# Redesigning a nanobody against a diguanylate cyclase

The target was a diguanylate cyclase from Gammaproteobacteria: MANKESHPLSLAVIDLDHFKQVNDNYGHPAGDLVLQRVVALCQRHIAQVGTLCRWGGEEFVVLLPHMTQQEAYQRMESIRAEIAMHASQPQVTVSIGVVQYQQNESLLHLFNRADQAMYTAKSEGRNKVVGL

The starting binder was this nanobody, numbered sequentially along its chain: QVQLVESGGGLVQAGGSLRLSCAASGFTFEIIIMHWYRQAPGKEREWVAAILVVGSSTHYADSVKGRFTISRDNAKNTVYLQMNSLKPEDTAVYYCNVIAISPDNDVYQYWGQGTQVTVSS

A model of the two together, with the target as the first chain:
Amino acid sequence: MANKESHPLSLAVIDLDHFKQVNDNYGHPAGDLVLQRVVALCQRHIAQVGTLCRWGGEEFVVLLPHMTQQEAYQRMESIRAEIAMHASQPQVTVSIGVVQYQQNESLLHLFNRADQAMYTAKSEGRNKVVGL
Amino acid sequence: QVQLVESGGGLVQAGGSLRLSCAASGFTFEIIIMHWYRQAPGKEREWVAAILVVGSSTHYADSVKGRFTISRDNAKNTVYLQMNSLKPEDTAVYYCNVIAISPDNDVYQYWGQGTQVTVSS
Repeated sequence: MANKESHPLSLAVIDLDHFKQVNDNYGHPAGDLVLQRVVALCQRHIAQVGTLCRWGGEEFVVLLPHMTQQEAYQRMESIRAEIAMHASQPQVTVSIGVVQYQQNESLLHLFNRADQAMYTAKSEGRNKVVGL
Repeated sequence: QVQLVESGGGLVQAGGSLRLSCAASGFTFEIIIMHWYRQAPGKEREWVAAILVVGSSTHYADSVKGRFTISRDNAKNTVYLQMNSLKPEDTAVYYCNVIAISPDNDVYQYWGQGTQVTVSS
């Protein structure tokens, strides 16, 4: 039976917008610095409340225990906004999908929903957070 | 008691292969992600590969893509890193990392002790 007293758990998928262009235009050392900057920004928002996991060359997963969809969305929006407004060059933005774990949902389905939300953010113009 | 034990490291000539293992024991929580990281002397720890346990999706750092393969034994809580076409730049201590979820949806992160890989030219 599903545990109705479980804490909320949310998941976000973060992908850097146009990161290939950063590497192509500025070289890989610059791309690596951009990744380091994005990681540092994410960690400042997440370190006490969740876990940031690298998921690919430009893709990250964030596990957010004790956060509802709305709470996770606001946290991810804060991260998105800070990244977008950062003065360092080369400037980047991120597209983020955010979902909350649903009762009786498989972990695979949870991850797929977050990934779908992130791709929706990209299709709707990038530099945004989408909740599903 | 939770334990992560890496093994399979050693000395190998450039172009050679090694297979690392990470045996996970004592877990009562659901393991959801397993990673390999590495740390060379004087450098920061670097992410190498990830496997999502459910669905077996795999992901790799660009520096190892095409040469390294992360995999998992269905019958065991053991993750592997097959390292082919090794280069001196791959010399590092390799660490296993596990992310698990409790029944109450709390998230836990665990690290192994590491295993040394040395690639001579």

Every structure and every effect on binding described here came from computation rather than experiment.

1. Computationally, the binder carrying N105→L bound more favorably than the starting design. In the binder's CDR3 loop, N105 had hydrogen-bonded to the backbone of target H7 while resting against target L9 and Y101. Leucine gave up the hydrogen bond and kept the other contacts, suggesting that a nonpolar side chain suited those hydrophobic neighbors better than an amide did. Elsewhere, binder I32 shifted from target L107 to F111, and binder I101 picked up target L107. This variant became the parent sequence.

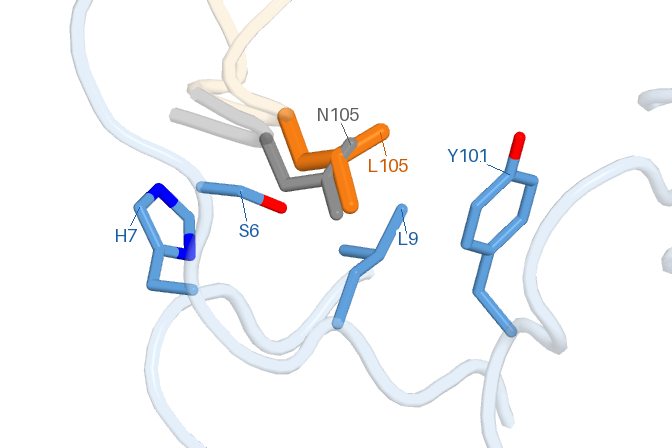
N105→L, with the old side chain in gray, the new one in orange and target residues S6, H7, L9 and Y101 in blue. Only one of the repeated predictions is pictured each time, with dashes for its possible hydrogen bonds; some don't hold up in repeat predictions, and the text doesn't count them.

2. Against the target, I33→F made for a better predicted binder. The CDR1 isoleucine had touched target C53, W55 and F111, and phenylalanine kept these partners while also reaching target V61. Binder I32 regained target L107, and binder S57 met target W55. The larger ring probably filled this hydrophobic, partly aromatic patch more completely. The replacement was carried forward.

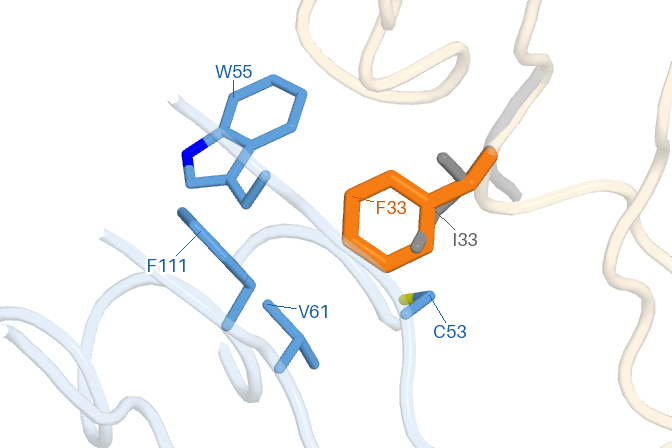
I33→F beside target C53, W55, V61 and F111.

3. The L105→R form performed worse than the parent sequence in the predictions. Arginine still lay against target L9 and Y101 and added a contact with target S6, so lost contacts did not account for the decline. A likely cost was placing a charged group, which prefers to stay hydrated, beside a hydrophobic surface. Leucine stayed.

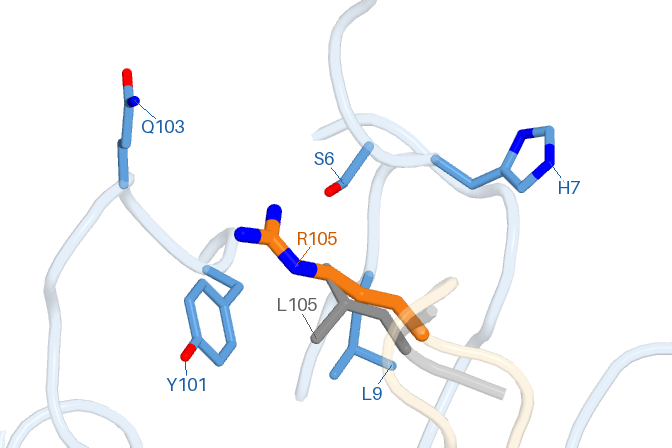
L105→R with target S6, H7, L9, Y101 and Q103.

4. For G55→I, the computed call was no real difference. This CDR2 glycine had only grazed target L108, whereas isoleucine settled against it. Meanwhile, binder I32 lost target L107, and binder A50 and S57 lost target W55. The local gain may have been offset by those losses, and the parent sequence kept its glycine.

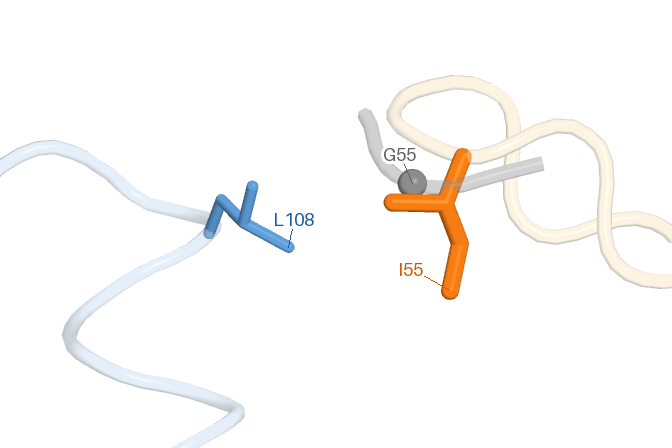
G55→I next to target L108.

5. Consider F33→Y, which greatly worsened predicted binding. Tyrosine held on to target C53 and W55 but lost the contacts that phenylalanine had made with target V61 and F111. The side chains differ only by a hydroxyl, so the patch probably lacked either the room or a hydrogen-bonding partner for that polar tip. Phenylalanine was retained.

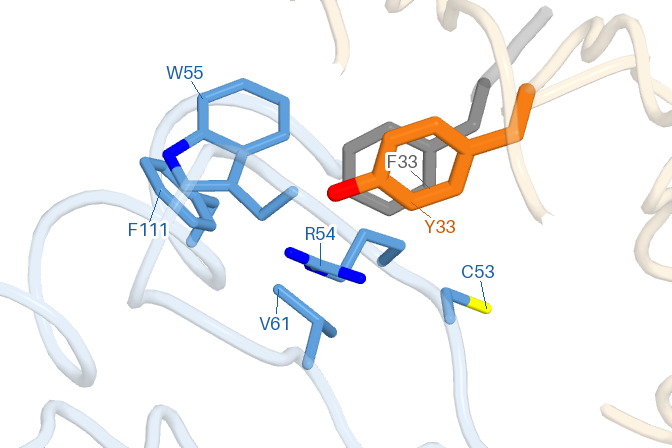
F33→Y among target C53, R54, W55, V61 and F111.

6. In the calculations, the binder carrying L52→F bound more favorably than the parent sequence. Both side chains at this CDR2 position contacted target W55 and F111. Elsewhere, binder I32 lost target L107, and binder A50 and S57 lost target W55, so the contacts alone did not explain the gain. A flat ring may simply have fitted the aromatic target residues better than branched leucine did. F52 joined L105 and F33 in the parent sequence.

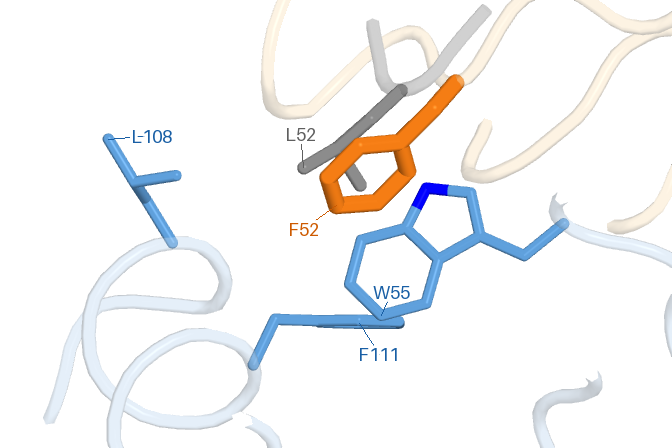
L52→F with target W55, L108 and F111.

7. Against the target, L105→F made for an essentially unchanged binder in the predictions. Phenylalanine leaned on target L9 and Y101 as leucine had, while binder I101 lost touch with target L107. This site appeared to accept either hydrophobic side chain, with no reward for the extra bulk. The replacement was not adopted.

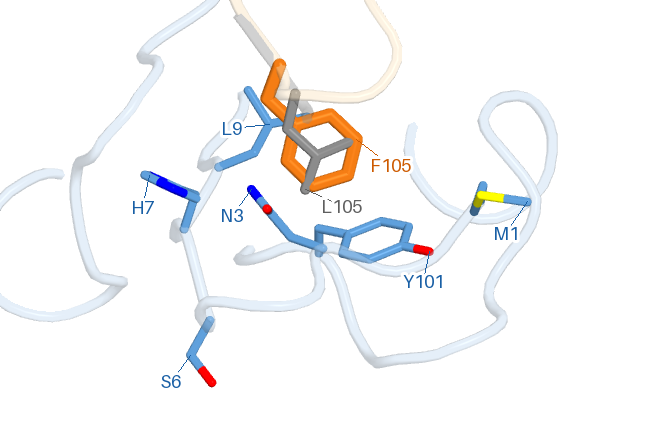
L105→F with target M1, N3, S6, H7, L9 and Y101.

8. The V54→T form was predicted to perform far worse than the parent sequence. In CDR2, valine had nestled against target L107 and L108, but threonine merely brushed L108. Its neighbors also rearranged: binder I32 traded target F111 for L107, binder A50 gained target W55, and binder F52 gained target L108. Threonine is close to valine in shape, with a hydroxyl in place of a methyl, so polarity against the target's leucines was the likely problem. Valine stayed.

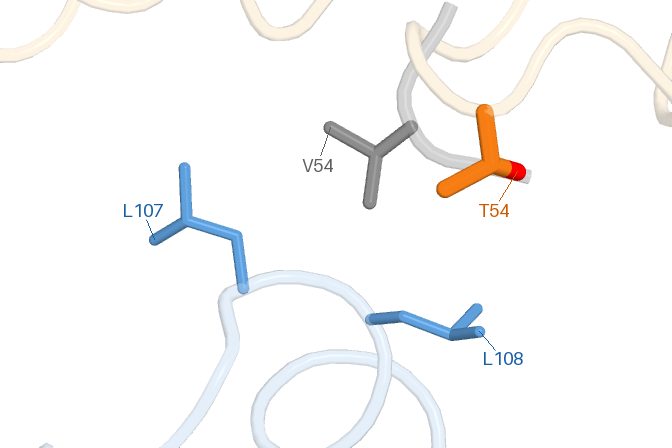
V54→T beside target L107 and L108.

9. For H35→L, the call was weaker predicted binding. In the parent sequence, this CDR1 histidine formed a hydrogen bond to the backbone of target R54. A leucine side chain cannot make that bond, and it found no lasting contact with the target to compensate. The variant seemed to have surrendered a useful polar interaction, and histidine was kept.

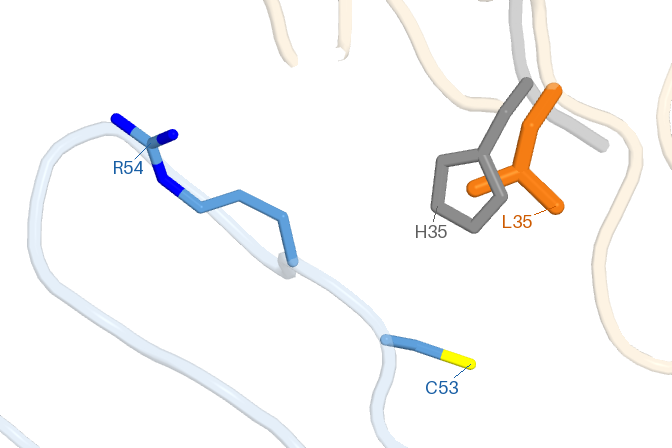
H35→L near target C53 and R54.

10. Consider F52→Y, which left modeled binding about where it was. Tyrosine preserved the contacts with target W55 and F111, consistent with the ring being the useful feature here. The same added hydroxyl had been very costly at binder position 33, so position 52 probably offered it more space or better access to water. The parent sequence kept phenylalanine.

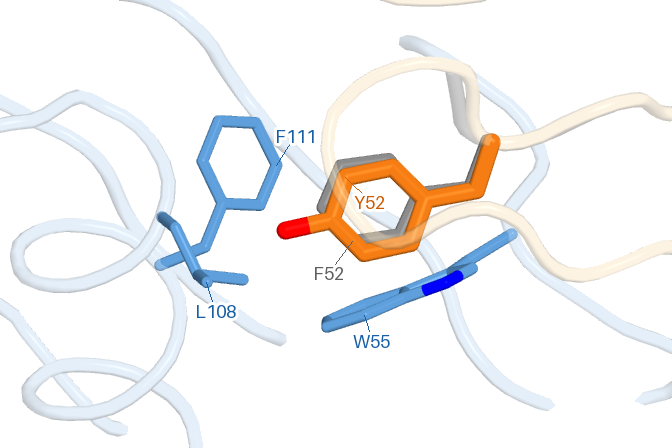
F52→Y alongside target W55, L108 and F111.

11. Computationally, the binder carrying A50→R bound far less favorably than the parent sequence. The small CDR2 alanine had made only glancing contact with target R54. Arginine lay against target W55 and hydrogen-bonded to its backbone, but binder I32 lost target F111, binder F33 lost target V61, and binder H35 lost its bond to the target R54 backbone. The long, charged side chain probably disturbed the surrounding fit at a cost its own hydrogen bond could not repay. Alanine remained.

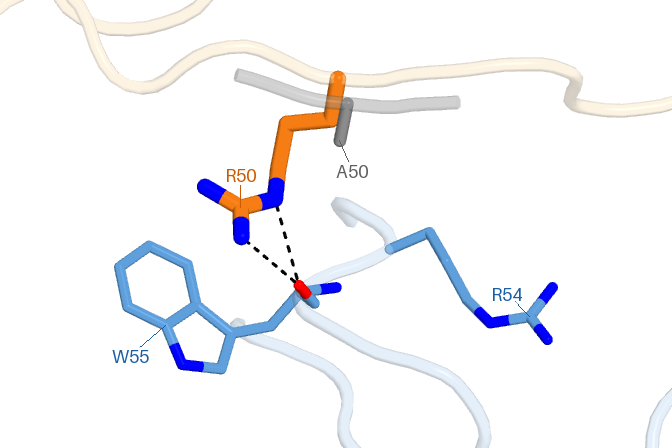
A50→R with target R54 and W55.

12. Against the target, F33→N made for a much worse predicted binder. Where phenylalanine had engaged target C53, W55, V61 and F111, asparagine made no persistent contact, and the bond from binder H35 to the target R54 backbone also disappeared. New hydrogen bonds to target H7, from the backbone of binder D104 and from binder D106, did not rescue the variant. The small polar residue presumably left the hydrophobic patch unfilled, and it was not carried forward.

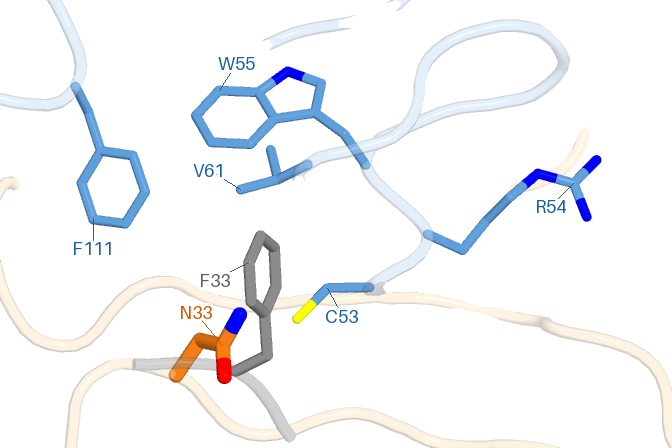
F33→N among target C53, R54, W55, V61 and F111.

13. As modeled, the H59→V form performed worse than the parent sequence. The CDR2 histidine had both touched target W55 and hydrogen-bonded to its backbone. Valine contacted target W55 and G56 but could not supply the bond. Binder A50 and S57 gained target W55 and binder F52 gained target L108, while binder I32 lost target F111. As at binder position 35, a bond to the target's backbone appeared to matter, and the added packing did not make up for it. Histidine stayed.

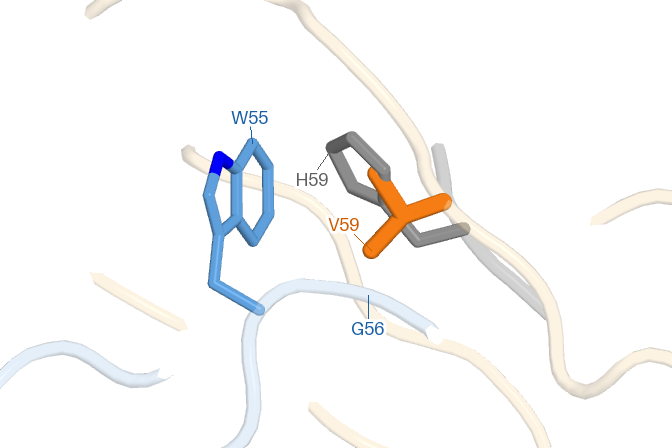
H59→V next to target W55 and G56.

14. For P103→T, the predicted call was no appreciable difference. This CDR3 proline had only skimmed target S6, and threonine made similarly faint contact with target N3 and S6. The position seemed to lie at the fringe of the interface, where neither side chain contributed much. Proline was left in place.

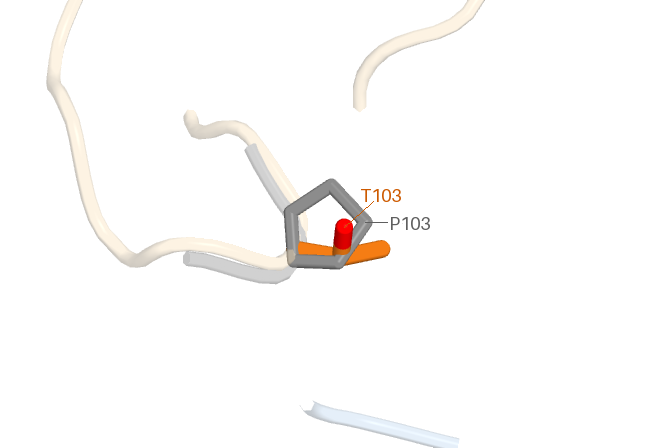
P103→T, with no target residue near enough to be drawn.

15. Consider V107→M, which sharply worsened predicted binding. The CDR3 valine had sat against target T51, L63 and P65, while methionine kept L63 and P65 but lost T51. Both side chains are hydrophobic, so shape was the more plausible cause: a long, flexible chain may have fitted poorly where a compact, branched one had sat comfortably. Valine was retained.

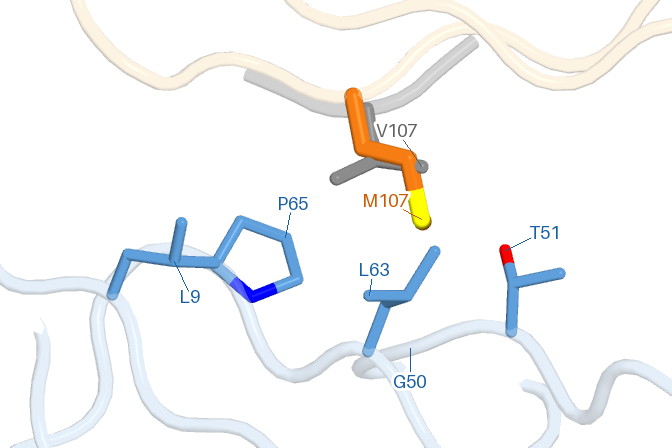
V107→M with target L9, G50, T51, L63 and P65.

The best design overall came from variant 6 and combined N105→L, I33→F and L52→F. It was predicted to bind far better than the starting nanobody, and its interface was modeled with confidence.

Its sequence was: QVQLVESGGGLVQAGGSLRLSCAASGFTFEIIFMHWYRQAPGKEREWVAAIFVVGSSTHYADSVKGRFTISRDNAKNTVYLQMNSLKPEDTAVYYCNVIAISPDLDVYQYWGQGTQVTVSS

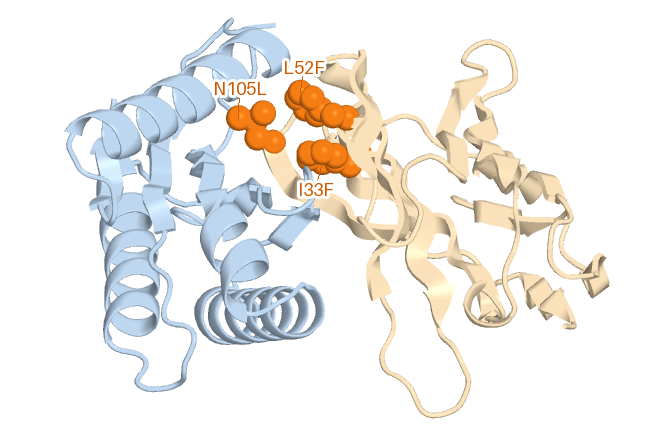
The whole final complex, with the target in pale blue, the binder in pale orange and the side chains from I33→F, L52→F and N105→L as orange spheres.

The predictions favored a binder that covered the target's W55 and F111 with aromatic rings. Binder position 33, which also reached target C53 and V61, did best with phenylalanine, while position 52 accepted phenylalanine or tyrosine. Around that center, they favored nonpolar side chains on the binder: valine at 54 against target L107 and L108, valine at 107 against target T51, L63 and P65, and leucine or phenylalanine at 105 against target L9 and Y101. They also favored keeping binder H35 and H59, which hydrogen-bonded to the backbone of target R54 and W55, respectively.

By the same predictions, the things to avoid in the binder were polar groups at 33 and 54, asparagine or arginine at 105, and aliphatic replacements for those histidines. Longer side chains were also heavily penalized at 50 and 107, where the predictions favored compact alanine and valine over arginine and methionine.